Interviewer: Which surface of the target does this antibody Fv cover?

Designer: A patch of loops and neighboring helices on a DUF433 domain-containing protein from the Bacteroidota/Chlorobiota group. All structures and outcomes here are computed, not measured.

Interviewer: The target sequence is: MTARQSIQIDPEVLGGTPVFSGTRVAIQTLFDYLETSSLNDFLEGYPSVSREQAETVIELASKLLNTFSTEYEGVA

The starting antibody is: VH: QVQLQQSGAELMNPGASVKISCKSTGYTFTRYFMEWVKQRPGHGLEWMGEIFPGLEKVNHNEKFKGKAIFTADASSNTAYMELSSLTSEDSAVYYCAREPYSKGYGLAYWGQGTLVTVSA VL: DVLMTQTPLSLPVSLGDQASISCRSSQTPPRHHPNIFFEWYLQKPGQSPKLLIYKVSNRFSGVPDRVSGSGSGTDFTLKISRVEAEDLGVYYCFQILDTSLTFGGGTKLEIK

In silico complex, binder last:
């Protein structure tokens, strides 16, 4: 499952806030949950989001952080 | 201009099935939920379920699981609701409705309604 | 499932009166639910419903300032400060909790 299949950005949905595709659930809500709770708790509270979608978004975020961490560590 | 045009009134026999259409113009059909709402004569509005046409993802009110089937045809920008095993309880006006262009959720656009009458 | 208790069922008024309509949801939103999708609709005889209020208190385009919404948690209110003839009809509240969407039973605002 790709990021395109998991995430939708549409100005007519929540003012362009990134959401899980085919839902009304903002991507940020997942990460807010993960600060104090588990992925299972998030999925229980928002059954419109599939586990596969959530795991894909977490994996994407991890890849992006690794990219930024390498860039900020800088060789210069 | 956003418009939702529903198919015409239906007079049906008990036990039959009927398929109601809701044709959309003026917006990107595949990117928004389409809601289906029932209103029996003299009664209030009742949410039946919804479809997200781009993924053909359906959410039902549990009361209507097994009664109503929601589909969509992206090539014609048309959503459909099929009602099966019709009884007099199914005699109602059925609306399709769509989320707005503005920030946040709200059903700003409604079809004109389709009257289904199930004879005795 | 979710029950939406809307009161009163009928609200007879004189033109110029203040009107107040209440809805109470039986379901508490999920923890960390940042968007409260609660809406109000008006339906006039022979017409489709029209959106008045979204996100609890935001007026939809063309809705006059005399119509306002408020509330939080499970309790929500619609107020009309000075009822005019165009305000008459049946009002419905509507709550969206992820995939659980529920209308209230309706309130008929009518001239006494």
């Amino acid at each position: 499952m790709t990021a395109r299949q998991s995430i939708q950005i549409d100005p007519e949905v929540l003012g362009g806030t990134p959401v899980f595709s085919g839902t009304r659930v903002a991507i940020q809500t997942l990460f807010d949950y993960l600060e104090t709770s588990s992925l299972n708790d998030f999925l229980e509270g928002y059954p419109s989001v599939s586990r596969e979608q959530a795991e894909t978004v977490i994996e994407l975020a991890s890849k992006l952080l690794n990219t930024f961490s390498t860039e900020y560590e800088g060789v210069a | 201009q956003v418009q939702l045009q529903q198919s015409g009134a239906e007079l049906m026999n008990p036990g039959a099935s009927v398929k109601i259409s809701c044709k959309s113009t003026g917006y990107t059909f595949t990117r928004y939920f389409m809601e289906w709402v029932k209103q029996r004569p003299g009664h209030g509005l009742e949410w039946m379920g919804e479809i997200f046409p781009g993924l053909e993802k359906v959410n039902h009110n549990e009361k209507f699981k097994g009664k109503a089937i929601f589909t969509a045809d992206a090539s014609s920008n048309t959503a459909y609701m099929e009602l099966s095993s019709l009884t007099s309880e199914d005699s109602a006006v059925y609306y399709c409705a769509r989320e707005p262009y503005s920030k946040g959720y709200g059903l700003a656009y409604w079809g004109q309604g389709t009257l289904v009458t199930v004879s005795a | 499932d979710v029950l939406m208790t809307q009161t009163p069922l009928s609200l007879p008024v004189s033109l110029g009166d203040q009107a107040s309509i209440s809805c109470r949801s039986s379901q508490t939103p999920p923890r960390h639910h940042p968007n409260i999708f609660f809406e109000w609709y008006l339906q006039k005889p022979g017409q489709s419903p029209k959106l008045l209020i979204y996100k609890v208190s935001n007026r939809f385009s063309g809705v006059p300032d005399r119509v306002s919404g408020s509330g939080s948690g499970t309790d929500f209110t619609l107020k009309i400060s000075r009822v005019e003839a165009e305000d008459l009809g049946v009002y419905y509240c509507f709550q969206i909790l992820d995939t659980s969407l529920t209308f209230g039973g309706g309130t008929k605002l009518e001239i006494k």

Binder residues are marked HC for heavy chain or LC for light chain, and numbering runs sequentially along each chain. What happens with HC Y32F/S102G and LC R31L/L101Y?

Designer: HC Y32 hydrogen-bonds to target D10 and E12, and LC R31 has a backbone hydrogen bond to target Y33. HC S102 and LC L101 graze target E12 and R24, respectively. Predicted binding is weaker than for the start. The variant cannot be placed reliably, so the cause is unclear.

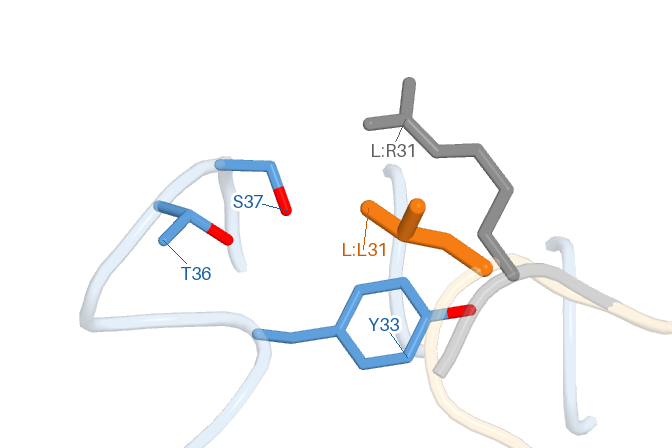
LC R31L near target Y33, T36 and S37, with the old side chain gray, the new one orange and target residues blue. Throughout, dashed lines are the polar contacts of just the one model drawn; some don't hold up in repeat predictions, and the text doesn't count them.

Interviewer: And HC E35Y/F52I/Y105R with LC D98F?

Designer: HC E35 forms a salt bridge with target R24, HC F52 rests on target G22, and HC Y105 has no steady partner. LC D98 engages target R24, Y46 and S48. The calculation disfavors this variant. Its geometry is uncertain, though removing acids around the target arginine may contribute.

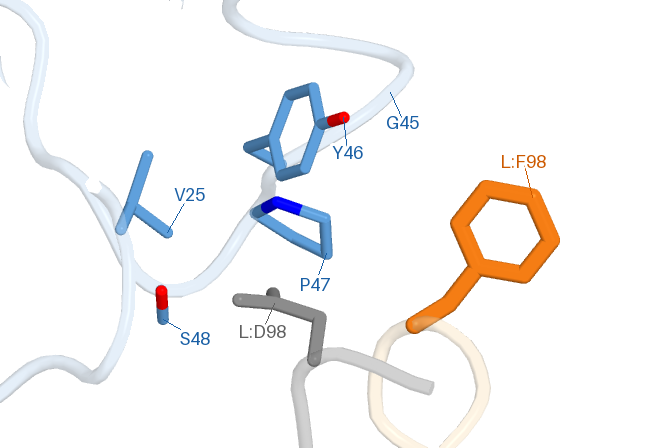
LC D98F laid onto the earlier pose, near target V25, Y46, P47 and S48.

Interviewer: What about HC F52L alone, at that contact with target G22?

Designer: It is predicted to be tolerated, and the start remains the running best. Leucine still meets target G22, although HC F33 loses contact with target T23. An aromatic ring seems unnecessary here.

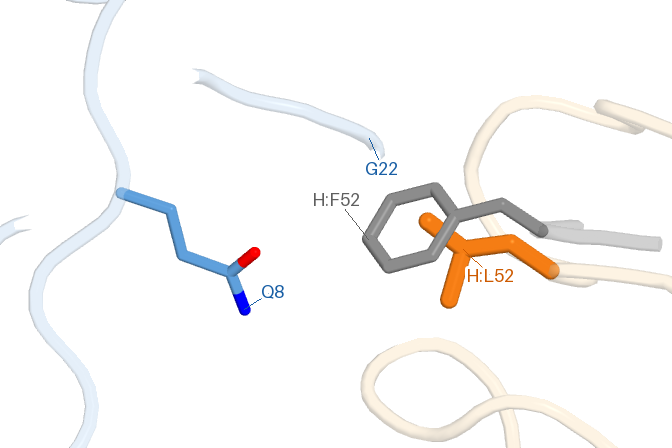
HC F52L beside target Q8 and G22.

Interviewer: How does HC R31S/Y101P with LC R31P/T99I fare?

Designer: HC R31 has a salt bridge to target D10 and a backbone hydrogen bond to Q8, while HC Y101 grazes target E12. LC R31 bonds to target Y33, and LC T99 touches target S48. This variant is expected to be a stronger binder and becomes the running best.

HC S31 keeps the backbone bond without the salt bridge, and HC P101 stays peripheral. LC P31 lies against target Y33 with a backbone bond to Y46, though LC H33 loses its packing there. LC I99 covers target P47 and S48. Better nonpolar contact may explain the gain, but no mutation is isolated.

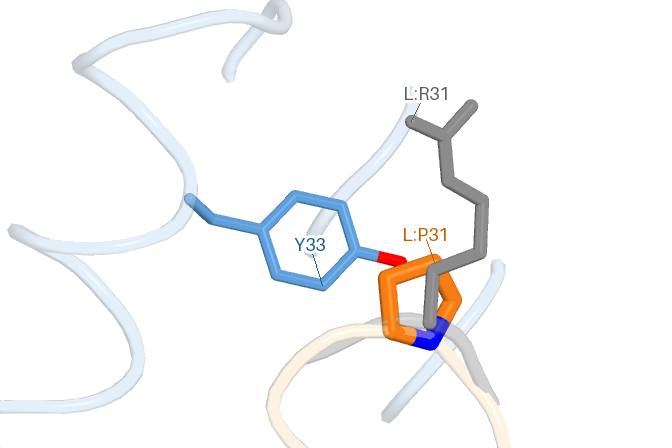
LC R31P beside target Y33.

Interviewer: From there, what of HC Y32D/S102H/K103F with LC F37T?

Designer: HC Y32 lies against target E12 and V13, and LC F37 against target L14 and R24. HC S102 and K103 skim target E12 and G15. The combination is predicted to be damaging. No dependable structure emerges, so lost aromatic packing is only a possible reason.

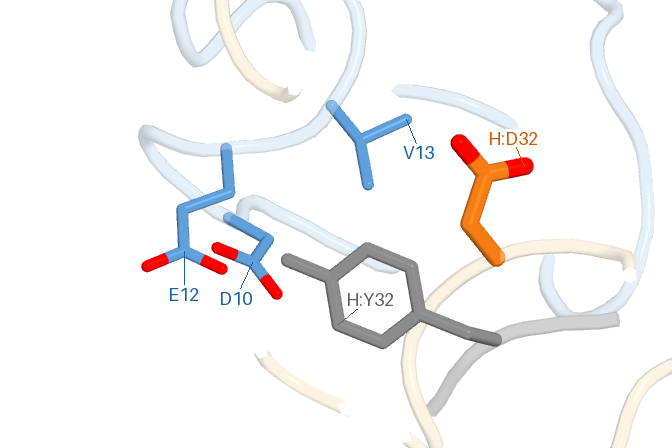
HC Y32D near target D10, E12 and V13.

Interviewer: And HC S31N/F33L/F52S with LC P31L?

Designer: HC S31 bonds to target Q8, HC F33 spans target G22, T23 and R24, and HC F52 also meets that glycine. LC P31 contacts target Y33 and Y46. Predicted binding is far weaker. The new contacts are unresolved, but shrinking both phenylalanines may leave that target loop poorly covered.

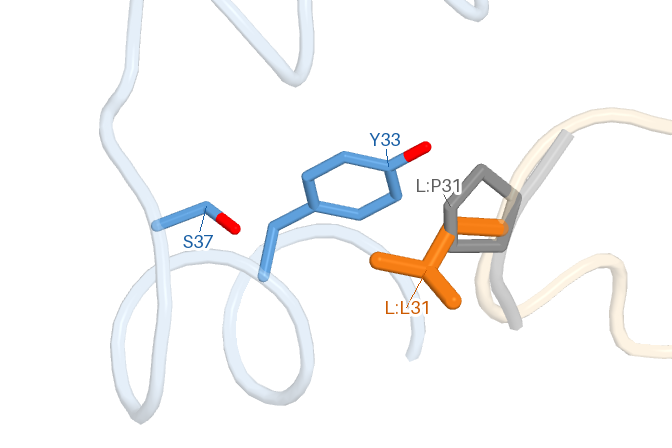
LC P31L near target Y33 and S37.

Interviewer: What does HC F52Y do, adding a hydroxyl to the ring over target G22?

Designer: Predicted binding is about the same, so it is not carried forward. Tyrosine keeps that contact and hydrogen-bonds to target Q8, while HC S31 loses its backbone bond to the same residue. The changes may cancel.

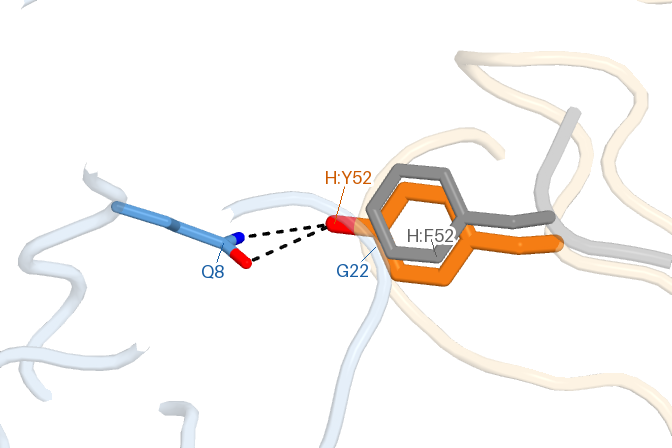
HC F52Y beside target Q8 and G22.

Interviewer: And LC H32I, where histidine sits against target D32 and Y33?

Designer: The calculation favors it, making it the running best. Isoleucine keeps those contacts and adds backbone hydrogen bonds to target Y33 and Y46. LC P31 and H33 give up their backbone bonds to target Y46, and LC P31 eases off target Y33. Elsewhere, HC Y105 reaches target V13 and LC D98 reaches target P47. A branched, nonpolar side chain may seat this loop better against the helix.

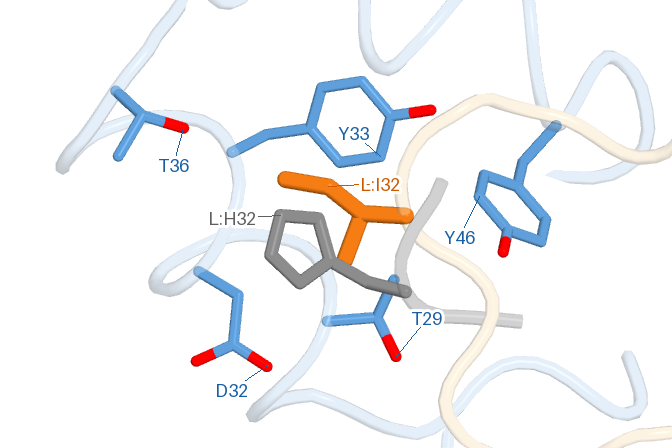
LC H32I among target T29, D32, Y33, T36 and Y46.

Interviewer: How about HC S31N/F33L with LC P30G/L101G?

Designer: HC S31 bonds to target Q8, and HC F33 covers target G22 through R24. LC P30 rests on target G45 and Y46, while LC L101 brushes target R24. This is expected to be a much weaker binder, with no reliable placement. Glycines may loosen the loops, although the heavy-chain pair also appears in an earlier large predicted loss.

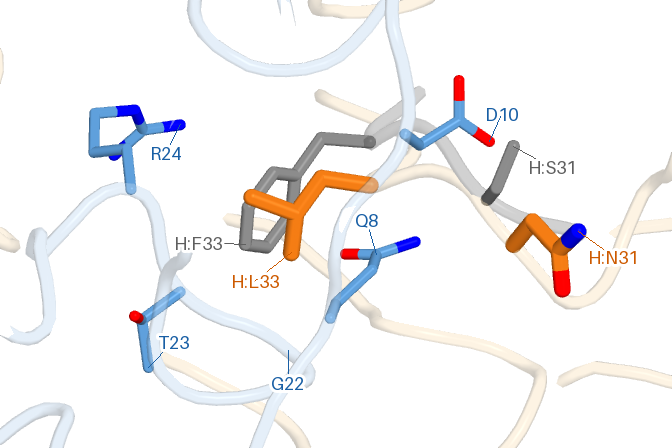
HC S31N/F33L near target Q8, D10, G22, T23 and R24.

Interviewer: What happens with HC E99D/P100N/S102Y and LC F37R?

Designer: HC E99 forms a salt bridge with target R24, and LC F37 touches target L14 and R24. HC P100 and S102 only skim the loop around target E12. The set is predicted to strengthen binding and becomes the running best.

HC Y102 hydrogen-bonds to target Q8 and lies across Q8, I9, D10, P11 and V19. HC D99 keeps the salt bridge, and HC N100 grazes target D10. HC T28 and S31 gain contact with target P11, while some packing at target V13 and L14 disappears. The tyrosine's broad contact plausibly outweighs placing positive LC R37 near target R24, but these mutations arrive together.

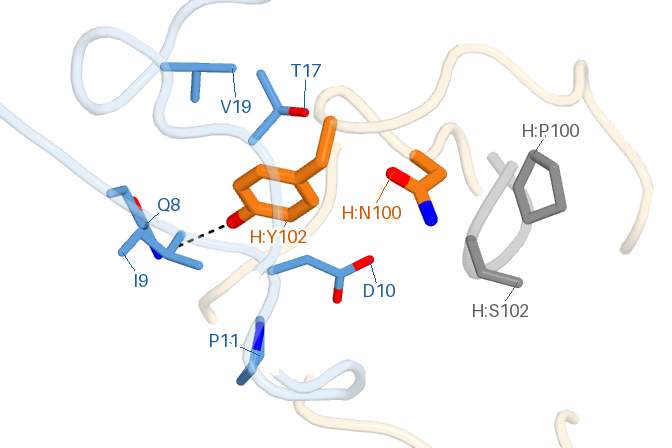
HC P100N/S102Y near target Q8 through P11, T17 and V19, with the old binder laid onto the new pose.

Interviewer: And HC F33M/D99E/Y102F with LC P31F?

Designer: HC F33 covers target G22 through R24, HC D99 pairs with that arginine, and HC Y102 holds the patch just described. LC P31 brushes target Y33. The calculation strongly disfavors this variant.

HC M33 retains only target T23, and HC F102 keeps the packing but loses the hydrogen bond. HC E99 preserves the salt bridge, and LC F31 meets target Y33 and S37. Reduced loop coverage and the missing hydroxyl are both plausible causes.

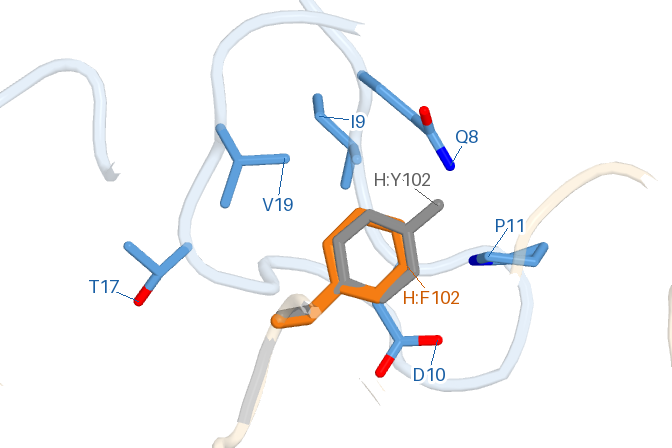
HC Y102F near target Q8 through P11, T17 and V19.

Interviewer: What about LC I99D, where isoleucine covers target P47 and S48?

Designer: It is predicted to weaken binding. Aspartate keeps target S48 but loses P47, and LC H33 loses a hydrogen bond to target Y46. The proline ring probably suits a nonpolar neighbor better than a charged one.

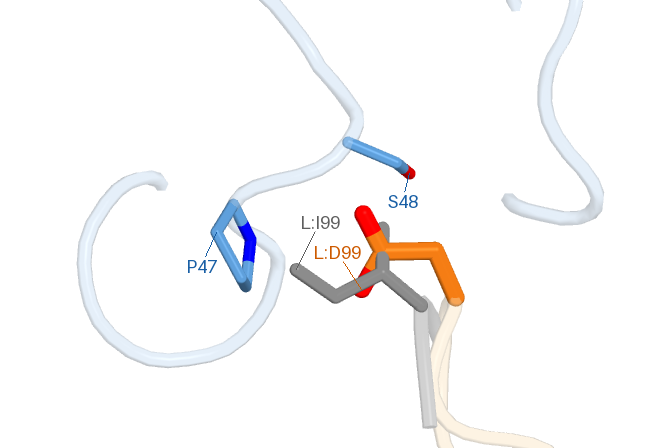
LC I99D beside target P47 and S48.

Interviewer: And HC Y102S alone, reverting the residue over target Q8 through P11 and V19?

Designer: The reversion is predicted to be damaging. Serine reaches only target D10 and V19, and new contacts from HC N100 and K103 to target D10 apparently fail to compensate. This isolates a contribution from the tyrosine, probably through its broad ring and hydrogen bond.

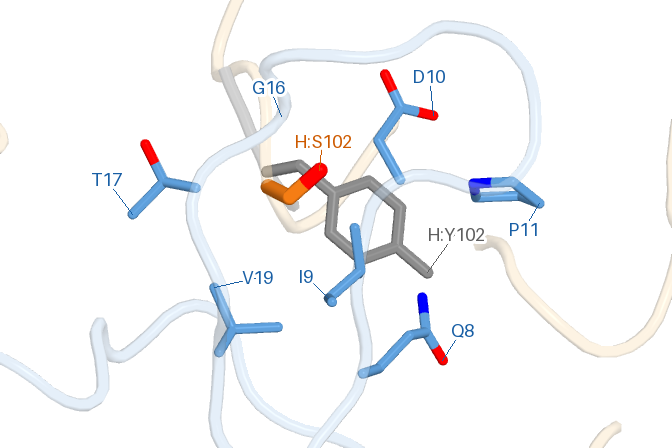
HC Y102S near target Q8 through P11, G16, T17 and V19.

Interviewer: How does HC Y32P/R98L/N100Q/P101K fare?

Designer: HC Y32 hydrogen-bonds to target D10 and E12, and HC R98 forms a salt bridge with that glutamate. HC N100 grazes target D10, and HC P101 rests against target R24. Predicted binding is much weaker. HC K101 only skims target T23 and R24, and the other new residues have no steady partners. Losing hold of the acidic loop likely matters, and lysine may also repel the target arginine.

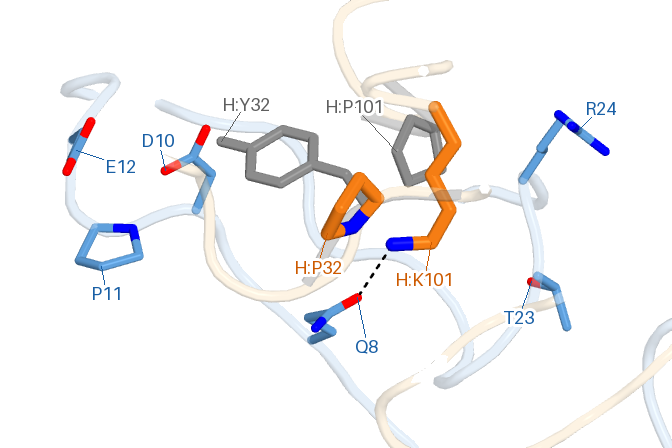
HC Y32P/P101K near target Q8, D10, P11, E12, T23 and R24.

Interviewer: What of HC S31Q/Y102K with LC I96V/L101Y?

Designer: HC S31 and Y102 both bond to target Q8 and touch P11. LC I96 lies against target R24, which LC L101 brushes. The set is predicted to be severely damaging. There is no trustworthy arrangement to inspect, though a cost from losing the tyrosine would agree with the serine reversion.

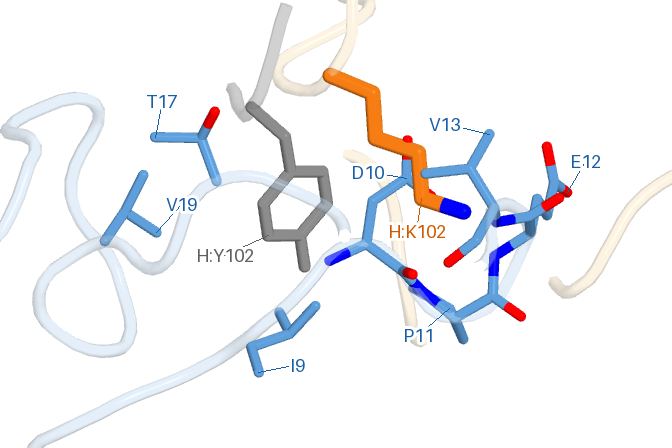
HC Y102K laid onto the earlier pose, near target I9 through V13, T17 and V19.

Interviewer: And HC Y32P by itself, replacing the ring that meets target D10, P11 and E12?

Designer: It is expected to be a weaker binder. Proline makes no lasting contact, and neighboring HC S31 loses target Q8 and P11, suggesting a disturbed loop. The drop is smaller than for the combination containing it, so those other mutations probably add harm.

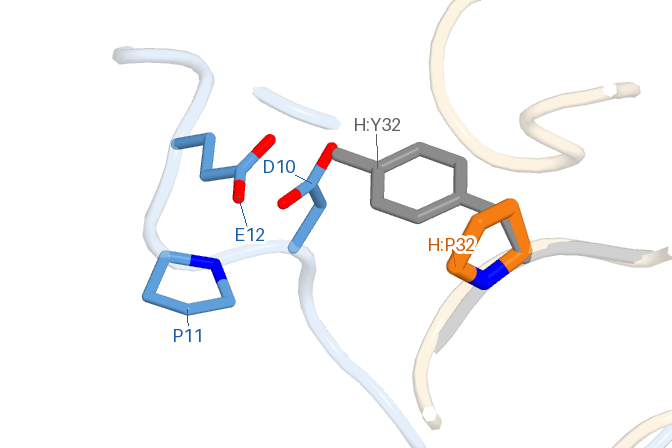
HC Y32P beside target D10, P11 and E12.

Interviewer: What happens with HC Y32T/K57Q and LC P31V/I32W?

Designer: HC Y32 holds the target's acidic loop, and HC K57 bonds to the backbone of target G22 and S48. LC P31 grazes target Y33, while LC I32 engages target D32, Y33 and Y46. This variant is heavily disfavored by the calculation.

HC T32 and LC V31 lack steady contacts, and HC Q57 keeps only the bond to target G22. LC W32 touches target Y33 without the backbone bonds, perhaps because it is too bulky. Losses on both chains may add up.

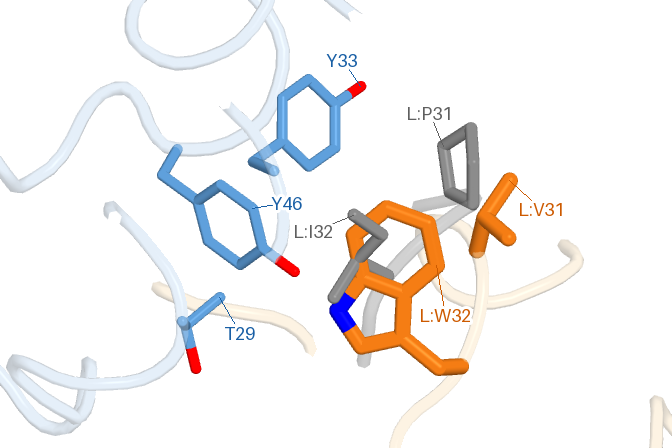
LC P31V/I32W near target T29, Y33 and Y46, with the old binder laid onto the new pose.

Interviewer: Which design is best overall?

Designer: The one carrying HC R31S/E99D/P100N/Y101P/S102Y and LC R31P/H32I/F37R/T99I. Its predicted binding is far stronger than the start's, and its interface is modelled with confidence.

Its sequence is: VH: QVQLQQSGAELMNPGASVKISCKSTGYTFTSYFMEWVKQRPGHGLEWMGEIFPGLEKVNHNEKFKGKAIFTADASSNTAYMELSSLTSEDSAVYYCARDNPYKGYGLAYWGQGTLVTVSA VL: DVLMTQTPLSLPVSLGDQASISCRSSQTPPPIHPNIRFEWYLQKPGQSPKLLIYKVSNRFSGVPDRVSGSGSGTDFTLKISRVEAEDLGVYYCFQILDISLTFGGGTKLEIK

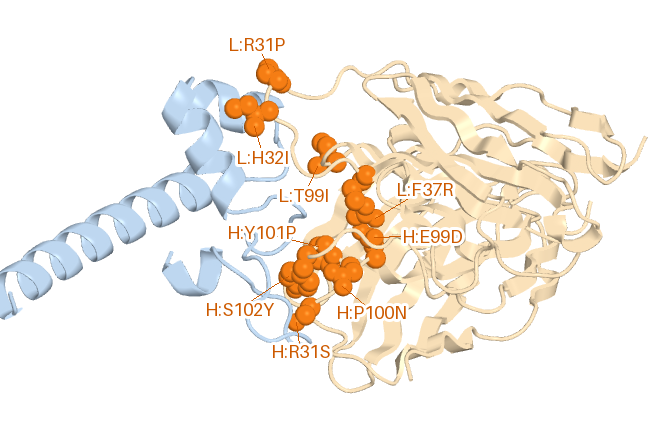
The final complex, with the target pale blue, the binder pale orange and side chains that differ from the start as orange spheres.

Interviewer: What does this target want from a binder?

Designer: The predictions favor tyrosines at HC 102 and HC 32, combining packing with hydrogen bonds along target Q8 through E12. They also favor branched, nonpolar isoleucines at LC 32, against target D32 and Y33, and at LC 99, against target P47. Single mutations support each of these, and suggest that HC 52 accepts leucine, phenylalanine or tyrosine.

Less directly, they favor keeping HC F33 over target G22 through R24, acids at HC 35, 50 and 99 around target R24, HC R98 opposite target E12, and HC K57 and LC D98 bonded to target S48. LC R37 is carried along without separate evidence of benefit.

The calculation disfavors serine at HC 102, proline at HC 32 and aspartate at LC 99. Replacing the ring at HC 33 or putting tryptophan at LC 32 also looks risky, though that evidence comes only from combined mutations.